# Side-chain swaps in a minibinder against a PTS EIIB domain

The chemical problem at this site was how to cover exposed hydrocarbon while satisfying the polar groups beside it. Greasy side chains gain from being buried, but amides, charges and open backbone need new partners when they lose their water. The target was a PTS EIIB type-2 domain-containing protein, and the binder was a helical miniprotein of 88 residues.

Target sequence: MKKVNILFVCGAGLGSSFACQMAAEDVLSKLGINAKLDHSDISSAVSVKPDIIITAQNFKSQFEKFSVDPKQTTIVYLRNIVSKLEIEEKITPVLREKGVLA

Starting binder: SRIERELRVIIERLARFLDSLDDDRRQIINVIIFMMETFIERGANERQVRFNINYMREDARFVSEELREIIREGRRIARRLLREVENQ

Co-folded model of the target and the binder:
């Protein structure tokens, strides 16, 4: 069984990433997805090489400075980092692309 | 419960500011609301309540005086919730 690796990079401090991860856990449970979840700061995120990075829209310019391999990692930008509706809408097609959701 | 009703009042007061805030402040308020909603819907554990109290203390410095007053009230309610959870 393939486990998708998801990295949360959603705020200046670790607090916002923790809240975002909590909201995402509810969505993943609803979708029946078993994922490996972790969080980090922006500078560490590129070296992790996760399947999915979940981050805030206001961090987009900072992520554009880093070389992320699009064949390895898909970046999801959230306008509201704790919106379960937005997380579900944006992550569902990515999970299908990664082959963990039918 | 009485704490749940008080938290809903805080949520409603905070939510009225969301459309007027810039993105950085809005994300702060969204997190506070989300944590309070989680306590109401799923119950609370000590770690989560301590996180929300600390988050409200640390990040309230970046919002308006009006919002800070509402957040202080929310923090007082969260401290009462923490006491309940600790006594379980």
């Amino acid at each position: 069984m393939k486990k998708v690796n998801i990295l949360f990079v959603c705020g200046a401090g670790l607090g916002s990433s923790f809240a975002c991860q909590m909201a995402a856990e509810d969505v993943l449970s609803k979708l029946g997805i078993n994922a490996k979840l972790d969080h980090s700061d922006i500078s560490s995120a590129v070296s992790v090489k996760p399947d999915i990075i979940i981050t805030a829209q206001n961090f987009k310019s900072q992520f554009e400075k880093f070389s992320v391999d699009p064949k390895q990692t898909t970046i999801v930008y959230l306008r509201n980092i704790v919106s379960k509706l937005e997380i579900e809408e944006k992550i569902t097609p990515v999970l299908r692309e990664k082959g963990v959701l039918a | 419960s009485r704490i749940e009703r008080e938290l809903r009042v805080i949520i409603e007061r905070l939510a009225r500011f969301l459309d007027s805030l810039d993105d950085d402040r809005r994300q702060i308020i969204n997190v506070i609301i989300f944590m309070m909603e989680t306590f109401i819907e799923r119950g609370a554990n000590e770690r989560q309540v301590r996180f929300n109290i600390n988050y409200m203390r640390e990040d309230a410095r970046f919002v308006s005086e009006e919002l800070r007053e509402i957040i202080r009230e929310g923090r007082r309610i969260a401290r009462r919730l923490l006491r309940e959870v600790e006594n379980q």

Every structure here was predicted, and every effect rested on a computed assessment of the interface, with nothing measured. All swaps were in the binder, each design being made from the best design so far, and residues belong to the binder unless identified as the target's.

1. The first design carried Asp24Phe, in helix 2, where the aspartate had hydrogen-bonded to the target's Asn58. As a result of the swap, predicted affinity fell sharply, and the starting design stayed. No reliable complex emerged. Phenylalanine could not make that hydrogen bond and, in this setting, may have offered nothing in exchange.

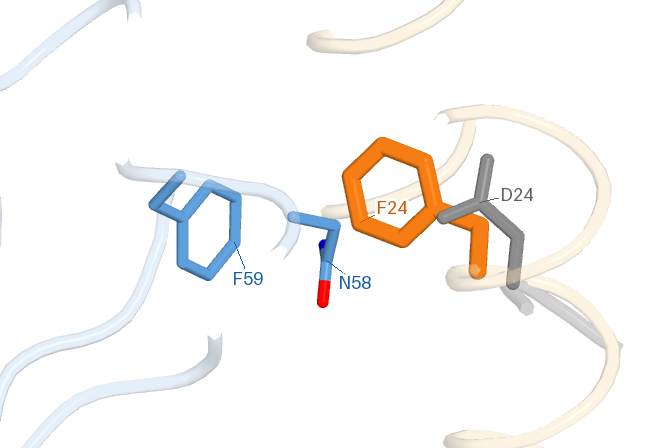
Asp24Phe is shown near the target's Asn58 and Phe59, with the old side chain gray, the new one orange and target residues blue. The close-ups each come from a single predicted structure, whose polar contacts are dashed; the text goes by what most predictions agree on, which may be fewer bonds.

2. Gln27Asn shortened a helix 2 side chain that had hydrogen-bonded to the backbone of the target's Arg79 and Ile81 and rested against that isoleucine. The model suggested that the swap enhanced recognition, and this became the best design so far. Asparagine kept both interactions with the target's Ile81, though not the bond to Arg79. With one methylene fewer, it perhaps gave up less freedom on binding.

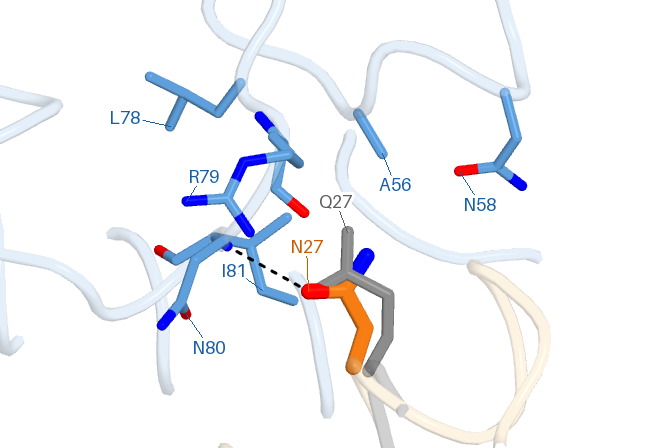
Gln27Asn is shown with the target's Arg79, Asn80 and Ile81.

3. Next came Asn30Leu, Phe34Leu, Arg42Asn and Phe51Tyr. Asn30 had touched the target's Asn80, and Phe34 its Met22, Ala23 and Val82. Arg42 had paired with the target's Asp26, while Phe51, in helix 3, had covered its Gly15 and Phe18. Built from the best design so far, this variant was predicted to be much the weaker binder and was dropped. Its placement was uncertain, and no single swap could be blamed.

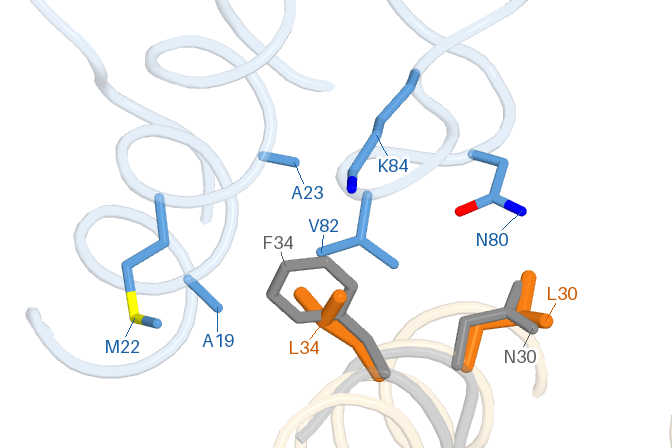
Phe34Leu and Asn30Leu are laid onto the earlier design's pose, near the target's Met22, Asn80 and Val82.

4. Gln48Tyr replaced a helix 3 glutamine that had only grazed the target's Met22. With this swap, the binder was expected to bind about as before, so glutamine stayed. The tyrosine lay against the target's Phe18 and Met22, both reasonable partners for an aromatic ring. Extra contact here apparently brought no net benefit.

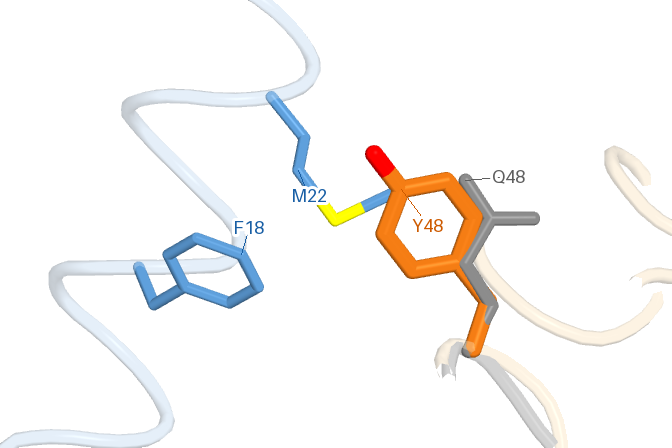
Gln48Tyr is shown beside the target's Phe18 and Met22.

5. Asn27Leu, Phe34Trp and Phe51Ile changed the amide bonded to the target's Ile81 backbone, the ring over its Met22, Ala23 and Val82, and the ring over its Gly15 and Phe18. Benchmarked against the best design so far, the variant ranked far lower for predicted binding and was set aside. The model found no convincing arrangement. Leucine's inability to replace the amide's hydrogen bond may have mattered, as may either change of hydrophobic shape.

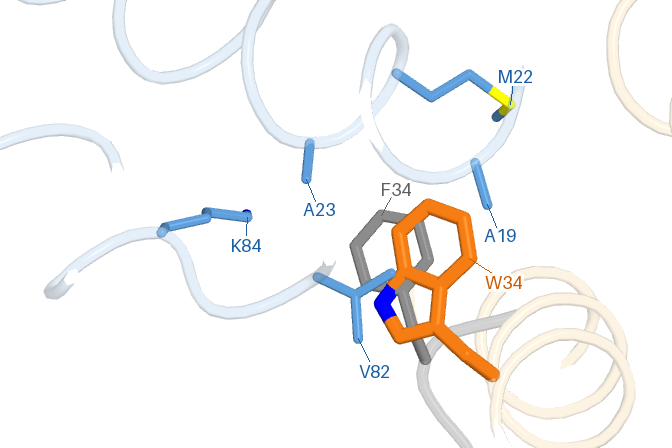
Phe34Trp is shown among the target's Ala19, Met22, Ala23 and Val82.

6. Arg42Ala cut back a helix 2 arginine that had formed a salt bridge with the target's Asp26 while sitting near its like-charged Lys84. As a result, computed affinity decreased greatly, and arginine was retained. The binder could no longer be placed with confidence. Losing the charge pair was one possible cause, although the long side chain might also have supported the binder's own structure.

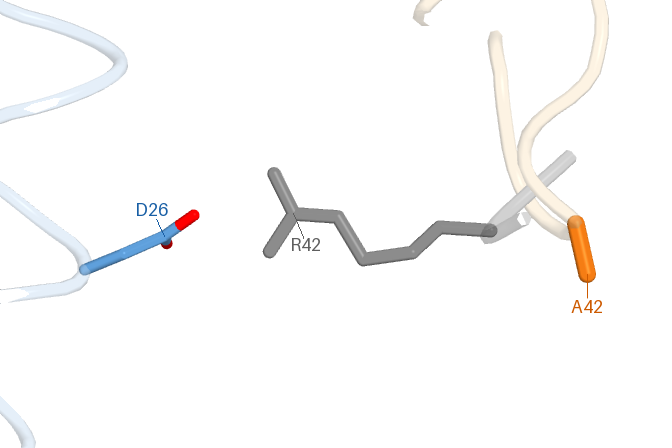
Arg42Ala is laid onto the earlier design's pose beside the target's Asp26.

7. This design combined Arg26Trp, Asn27Tyr, Val31Phe and Tyr55Leu. Arg26 had sat near the target's Arg79, Asn27 had bonded to its Ile81, Val31 had touched its Ala19 and Ile81, and Tyr55 had met its Gly15 and Ser16. The model suggested that the set severely hindered recognition, and it was discarded. No dependable structure resulted, but three large rings on helix 2 could well have crowded a close-fitting surface.

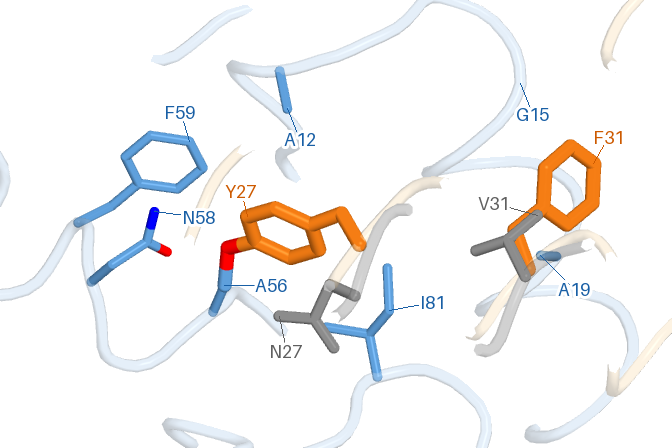
Asn27Tyr and Val31Phe are shown with the target's Ala19, Asn58 and Ile81.

8. Asp23Gln, Asn30Ser and Phe34Leu altered helix 2 residues that had leaned, respectively, on the target's Asn58, its Asn80, and its patch of Met22, Ala23 and Val82. The variant was modelled as a far weaker binder and went no further. Its binding geometry was unresolved. Phe34Leu had now appeared in two poor designs, hinting that the patch preferred a broad ring, but that swap was never tested alone.

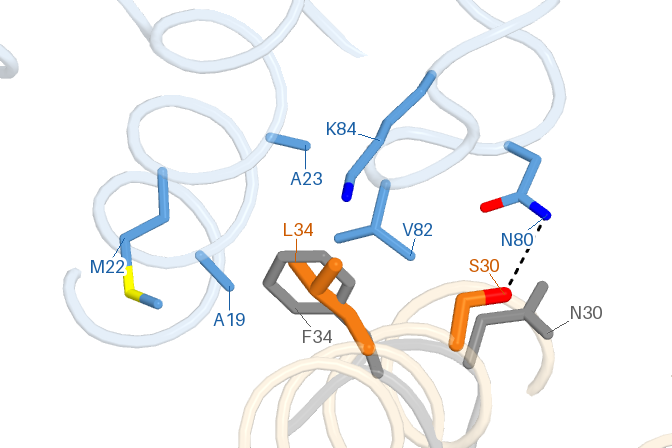
Phe34Leu and Asn30Ser are shown near the target's Met22, Asn80 and Val82.

9. Ser1Gly and Val63Leu lay in loops, and Ile29Leu in helix 2. None of the old residues had kept steady contact with the target. So altered, the binder was predicted to bind much less readily, and the swaps were left behind. The new residues made no lasting contact either. Elsewhere, Met35 reached the target's Ala19 and Phe51 left its Gly15, small shifts that did not explain so large a loss.

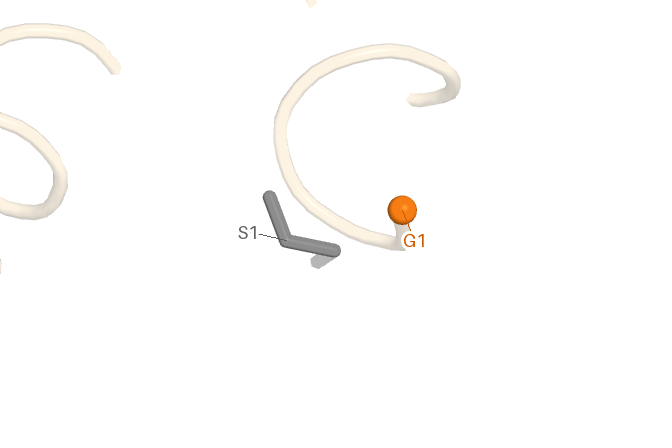
Ser1Gly is shown with no target residue close enough to draw.

10. Asn30His changed the helix 2 residue resting against the target's Asn80. Compared with the best design so far, this design ranked higher for predicted binding and took its place. Histidine kept the packing and added a hydrogen bond to the same asparagine, while Phe51 gained contact with the target's Ala19. A ring able both to pack and to hydrogen-bond plausibly suited this polar spot.

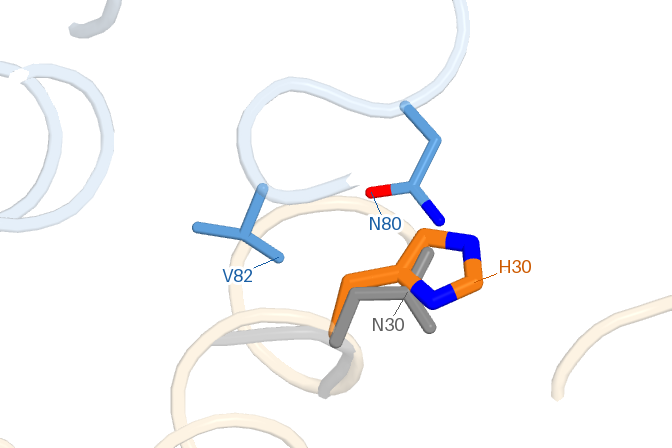
Asn30His is shown with the target's Asn80 and Val82.

11. Tyr55Ser removed a helix 3 ring that had covered the target's Gly15 and hydrogen-bonded to its Ser16. Modelled affinity dropped steeply as a result, so tyrosine stayed. Serine made no steady contact. Val31 picked up the target's Ser16, but Gln48 lost its hold on the target's Met22, and Phe51 on its Ala19. A hydroxyl on so short a side chain probably could not replace the ring's reach and surface.

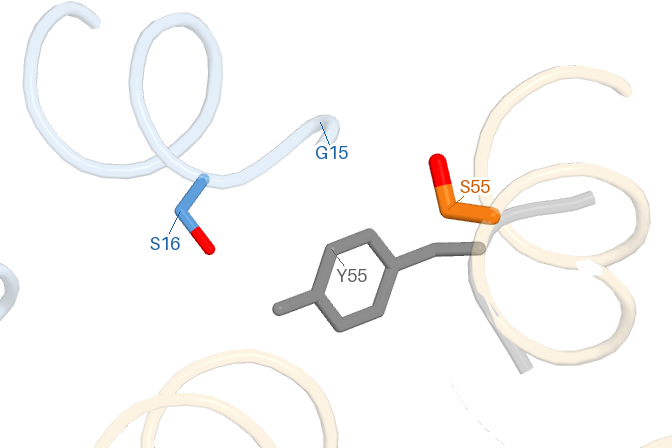
Tyr55Ser is shown beside the target's Gly15 and Ser16.

12. Asn27Gln restored the original residue where asparagine had been packing against the target's Ile81 and bonding to its backbone. The model suggested that this hindered recognition, and asparagine was kept. Glutamine held those contacts and regained the bond to the target's Arg79 backbone. The shorter amide had thus been preferred in both directions, suggesting that fit mattered more than an added hydrogen bond.

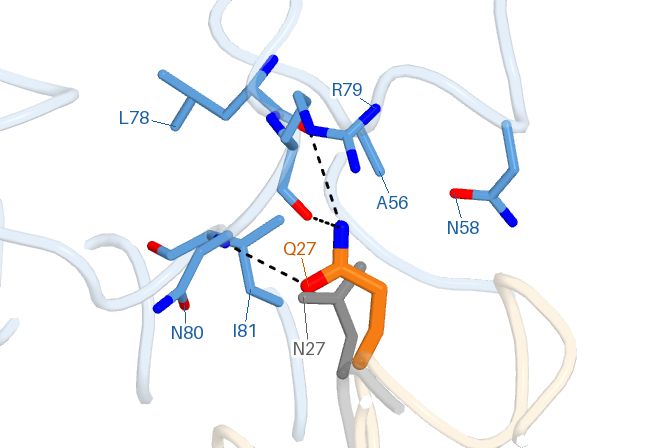
Asn27Gln is shown with the target's Arg79, Asn80 and Ile81.

13. Asp23Glu and Asp24Glu lengthened two acids that had contacted the target's Asn58, and Arg42Pro replaced the partner of its Asp26. Built from the best design so far, this was computed to be much the weaker binder and was not kept. No trustworthy complex was obtained. Proline lacks the backbone hydrogen that a helix needs, making it a natural suspect, though the longer acids could have contributed.

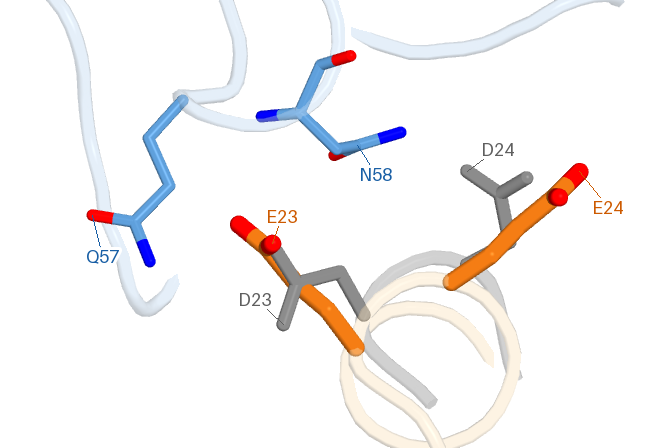
Asp23Glu and Asp24Glu are laid onto the earlier design's pose near the target's Gln57 and Asn58.

14. Asp24Tyr, His30Gln and Asp59Asn came together. Asp24 had hydrogen-bonded to the target's Asn58 and His30 to its Asn80, while Asp59, in helix 3, had lacked a steady partner. The binder was now predicted to bind more readily, and all three swaps were carried forward. Tyr24 lay against the target's Ala12 and Gly13, and Gln30 against its Asn80. Asn59 touched the target's Gly13 and bonded to its Leu14 backbone, while Asn27 gained a bond to its Arg79 backbone. Glycines leave a loop's backbone accessible, and engaging this loop may have repaid the lost hydrogen bonds. Why tyrosine was accepted where phenylalanine had failed was unclear, since either its hydroxyl or the accompanying swaps might have been responsible.

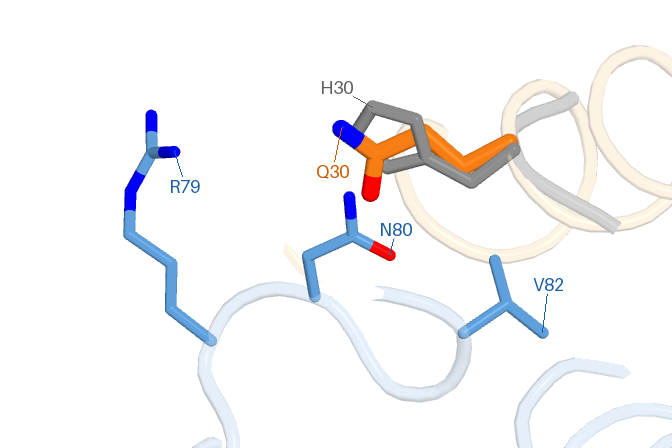
His30Gln is shown near the target's Arg79, Asn80 and Val82.

15. The next design carried Gln30Asn, Gln48Glu, Tyr55Phe and Asn59Gly. Gln30 had touched the target's Asn80, and Gln48 its Met22. Tyr55 had bonded to the target's Ala12 backbone and covered its Leu14 through Ser16, and Asn59 had engaged its Gly13 and Leu14. Benchmarked against the best design so far, the variant ranked higher for computed binding and replaced it. Asn30 and Glu48 kept their predecessors' partners, and Gly59 only brushed the target's Leu14. That leucine now lay against Ile28, Phe62 and Phe55, the last also touching the target's Ser16. Tyr24 shifted from the target's Ala12 to its Asn58, and Arg42 lost both its salt bridge and its nearby like charge. Removing a side chain at 59 may have let hydrophobic residues close around the leucine, although no swap was isolated.

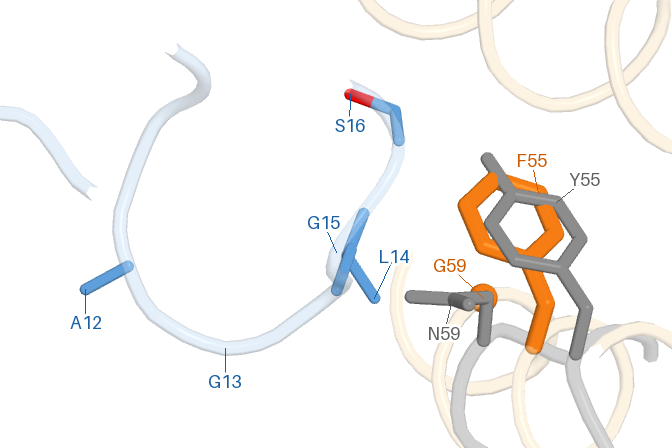
Tyr55Phe and Asn59Gly are shown along the target's Ala12 through Ser16.

16. Asn27Trp, Arg47Met, Phe51Gln and Phe55Ser followed. Asn27 had bonded to the backbone of the target's Arg79 and Ile81, and Arg47 had skimmed its Phe18. Phe51 had covered the target's Gly15, Phe18 and Ala19, and Phe55 its Leu14 and Ser16. As a result of these swaps, predicted affinity decreased greatly, and none was retained. The model could not settle on a complex. Likely causes included bulk where a small amide had fitted and the loss of two rings from hydrophobic surface.

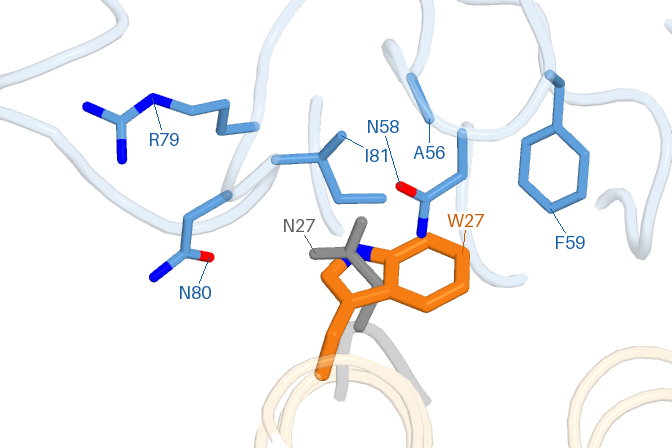
Asn27Trp is shown among the target's Asn58, Arg79 and Ile81.

17. Asp23Leu, Arg47His, Glu48Ile and Glu58Tyr replaced four charged residues. Glu48 had rested on the target's Met22, while Asp23, Arg47 and Glu58 had merely grazed its Asn58, its Phe18, and its Gly13 and Leu14, respectively. The model suggested that the set hindered recognition, and it was dropped. Leu23 packed against the target's Gln57 and Arg79, but the other three made only glancing contact. Arg42 recovered its salt bridge, along with the nearby like charge, and Phe51 lost the target's Ala19. Gains at the edge perhaps failed to offset looser central packing.

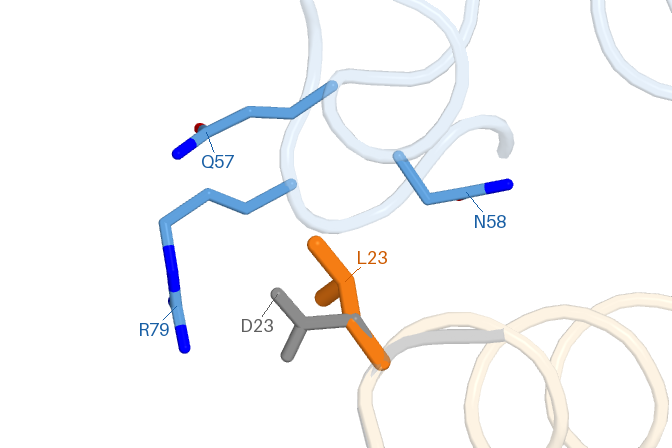
Asp23Leu is shown with the target's Gln57, Asn58 and Arg79.

18. Another design joined Asn30Ser, Arg47Gln, Phe51Met and Gly59Asp. Asn30 had met the target's Asn80, and Phe51 its Gly15, Phe18 and Ala19, while Arg47 and Gly59 had lightly touched its Phe18 and Leu14, respectively. This variant was predicted to be a far weaker binder and was discarded. Met51 kept only the target's Phe18, and the other new residues made little or no contact. Ile28 and Phe62 lost the target's Leu14, and Glu48 its Met22. Flexible methionine probably covered less than a flat ring, and aspartate may have disturbed the packing around the leucine.

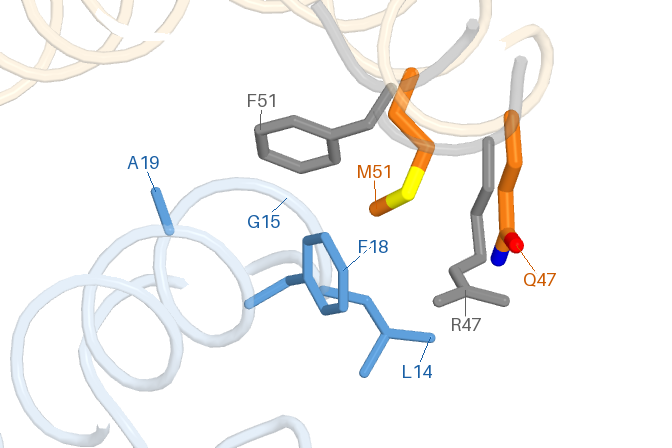
Phe51Met and Arg47Gln are shown near the target's Leu14, Gly15, Phe18 and Ala19.

19. Ser20Ala removed a hydroxyl from a helix 1 residue that had no steady contact with the target. The binder was now expected to bind much less readily, so serine stayed. No reliable placement was found, and the contacts offered no explanation. An effect on the binder's own fold was conceivable but unproven.

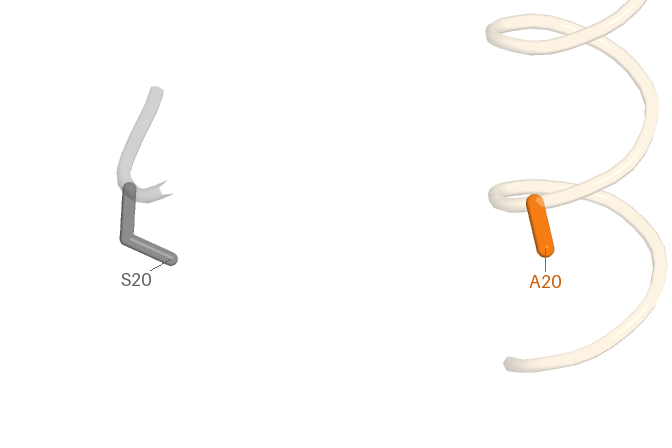
Ser20Ala is laid onto the earlier design's pose, with no target residue close enough to draw.

The best design overall was design 15, which had a confidently modelled interface and ranked far above the start for predicted binding. It carried Asp24Tyr, Gln27Asn, Gln48Glu, Tyr55Phe and Asp59Gly, with position 30 back at asparagine.

Final binder: SRIERELRVIIERLARFLDSLDDYRRNIINVIIFMMETFIERGANEREVRFNINFMREGARFVSEELREIIREGRRIARRLLREVENQ

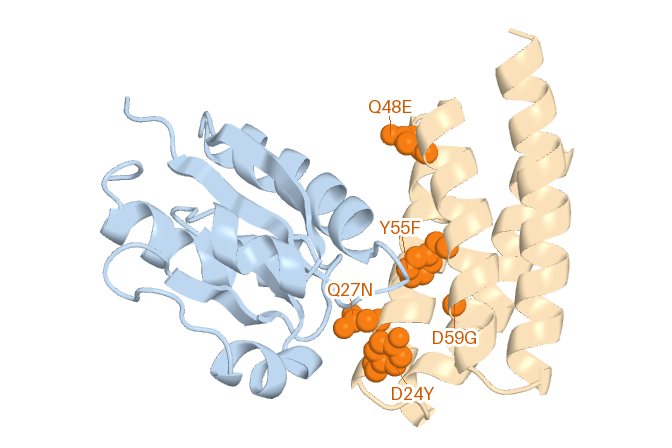
The whole final complex is shown with the target pale blue, the binder pale orange and the side chains that differ from the start as orange spheres.

So what did this target want from a binder? The predictions favored a hydrophobic face across helices 2 and 3. Phe34 covered the target's Ala19, Met22, Ala23 and Val82, flanked by Val31 and Met35, and Phe51 covered its Gly15, Phe18 and Ala19. An aromatic ring at 55 joined Ile28 and Phe62 around the target's Leu14, with glycine at 59 apparently leaving room. The case for a ring at 55 had a single swap behind it, whereas those at 34 and 51 rested on contacts and combined swaps.

On the polar side, the predictions favored a short amide at 27 for the backbone of the target's Arg79 and Ile81, and an amide or histidine at 30 against its Asn80. Position 24 accepted aspartate or, alongside other swaps, tyrosine, and position 48 was fairly tolerant. The predictions went against designs that put bulky hydrophobes at 27 or stripped away the central rings. They also favored keeping Arg42 and Ser20, although neither held the target in the final model, so a lack of contact did not make a residue safe to swap.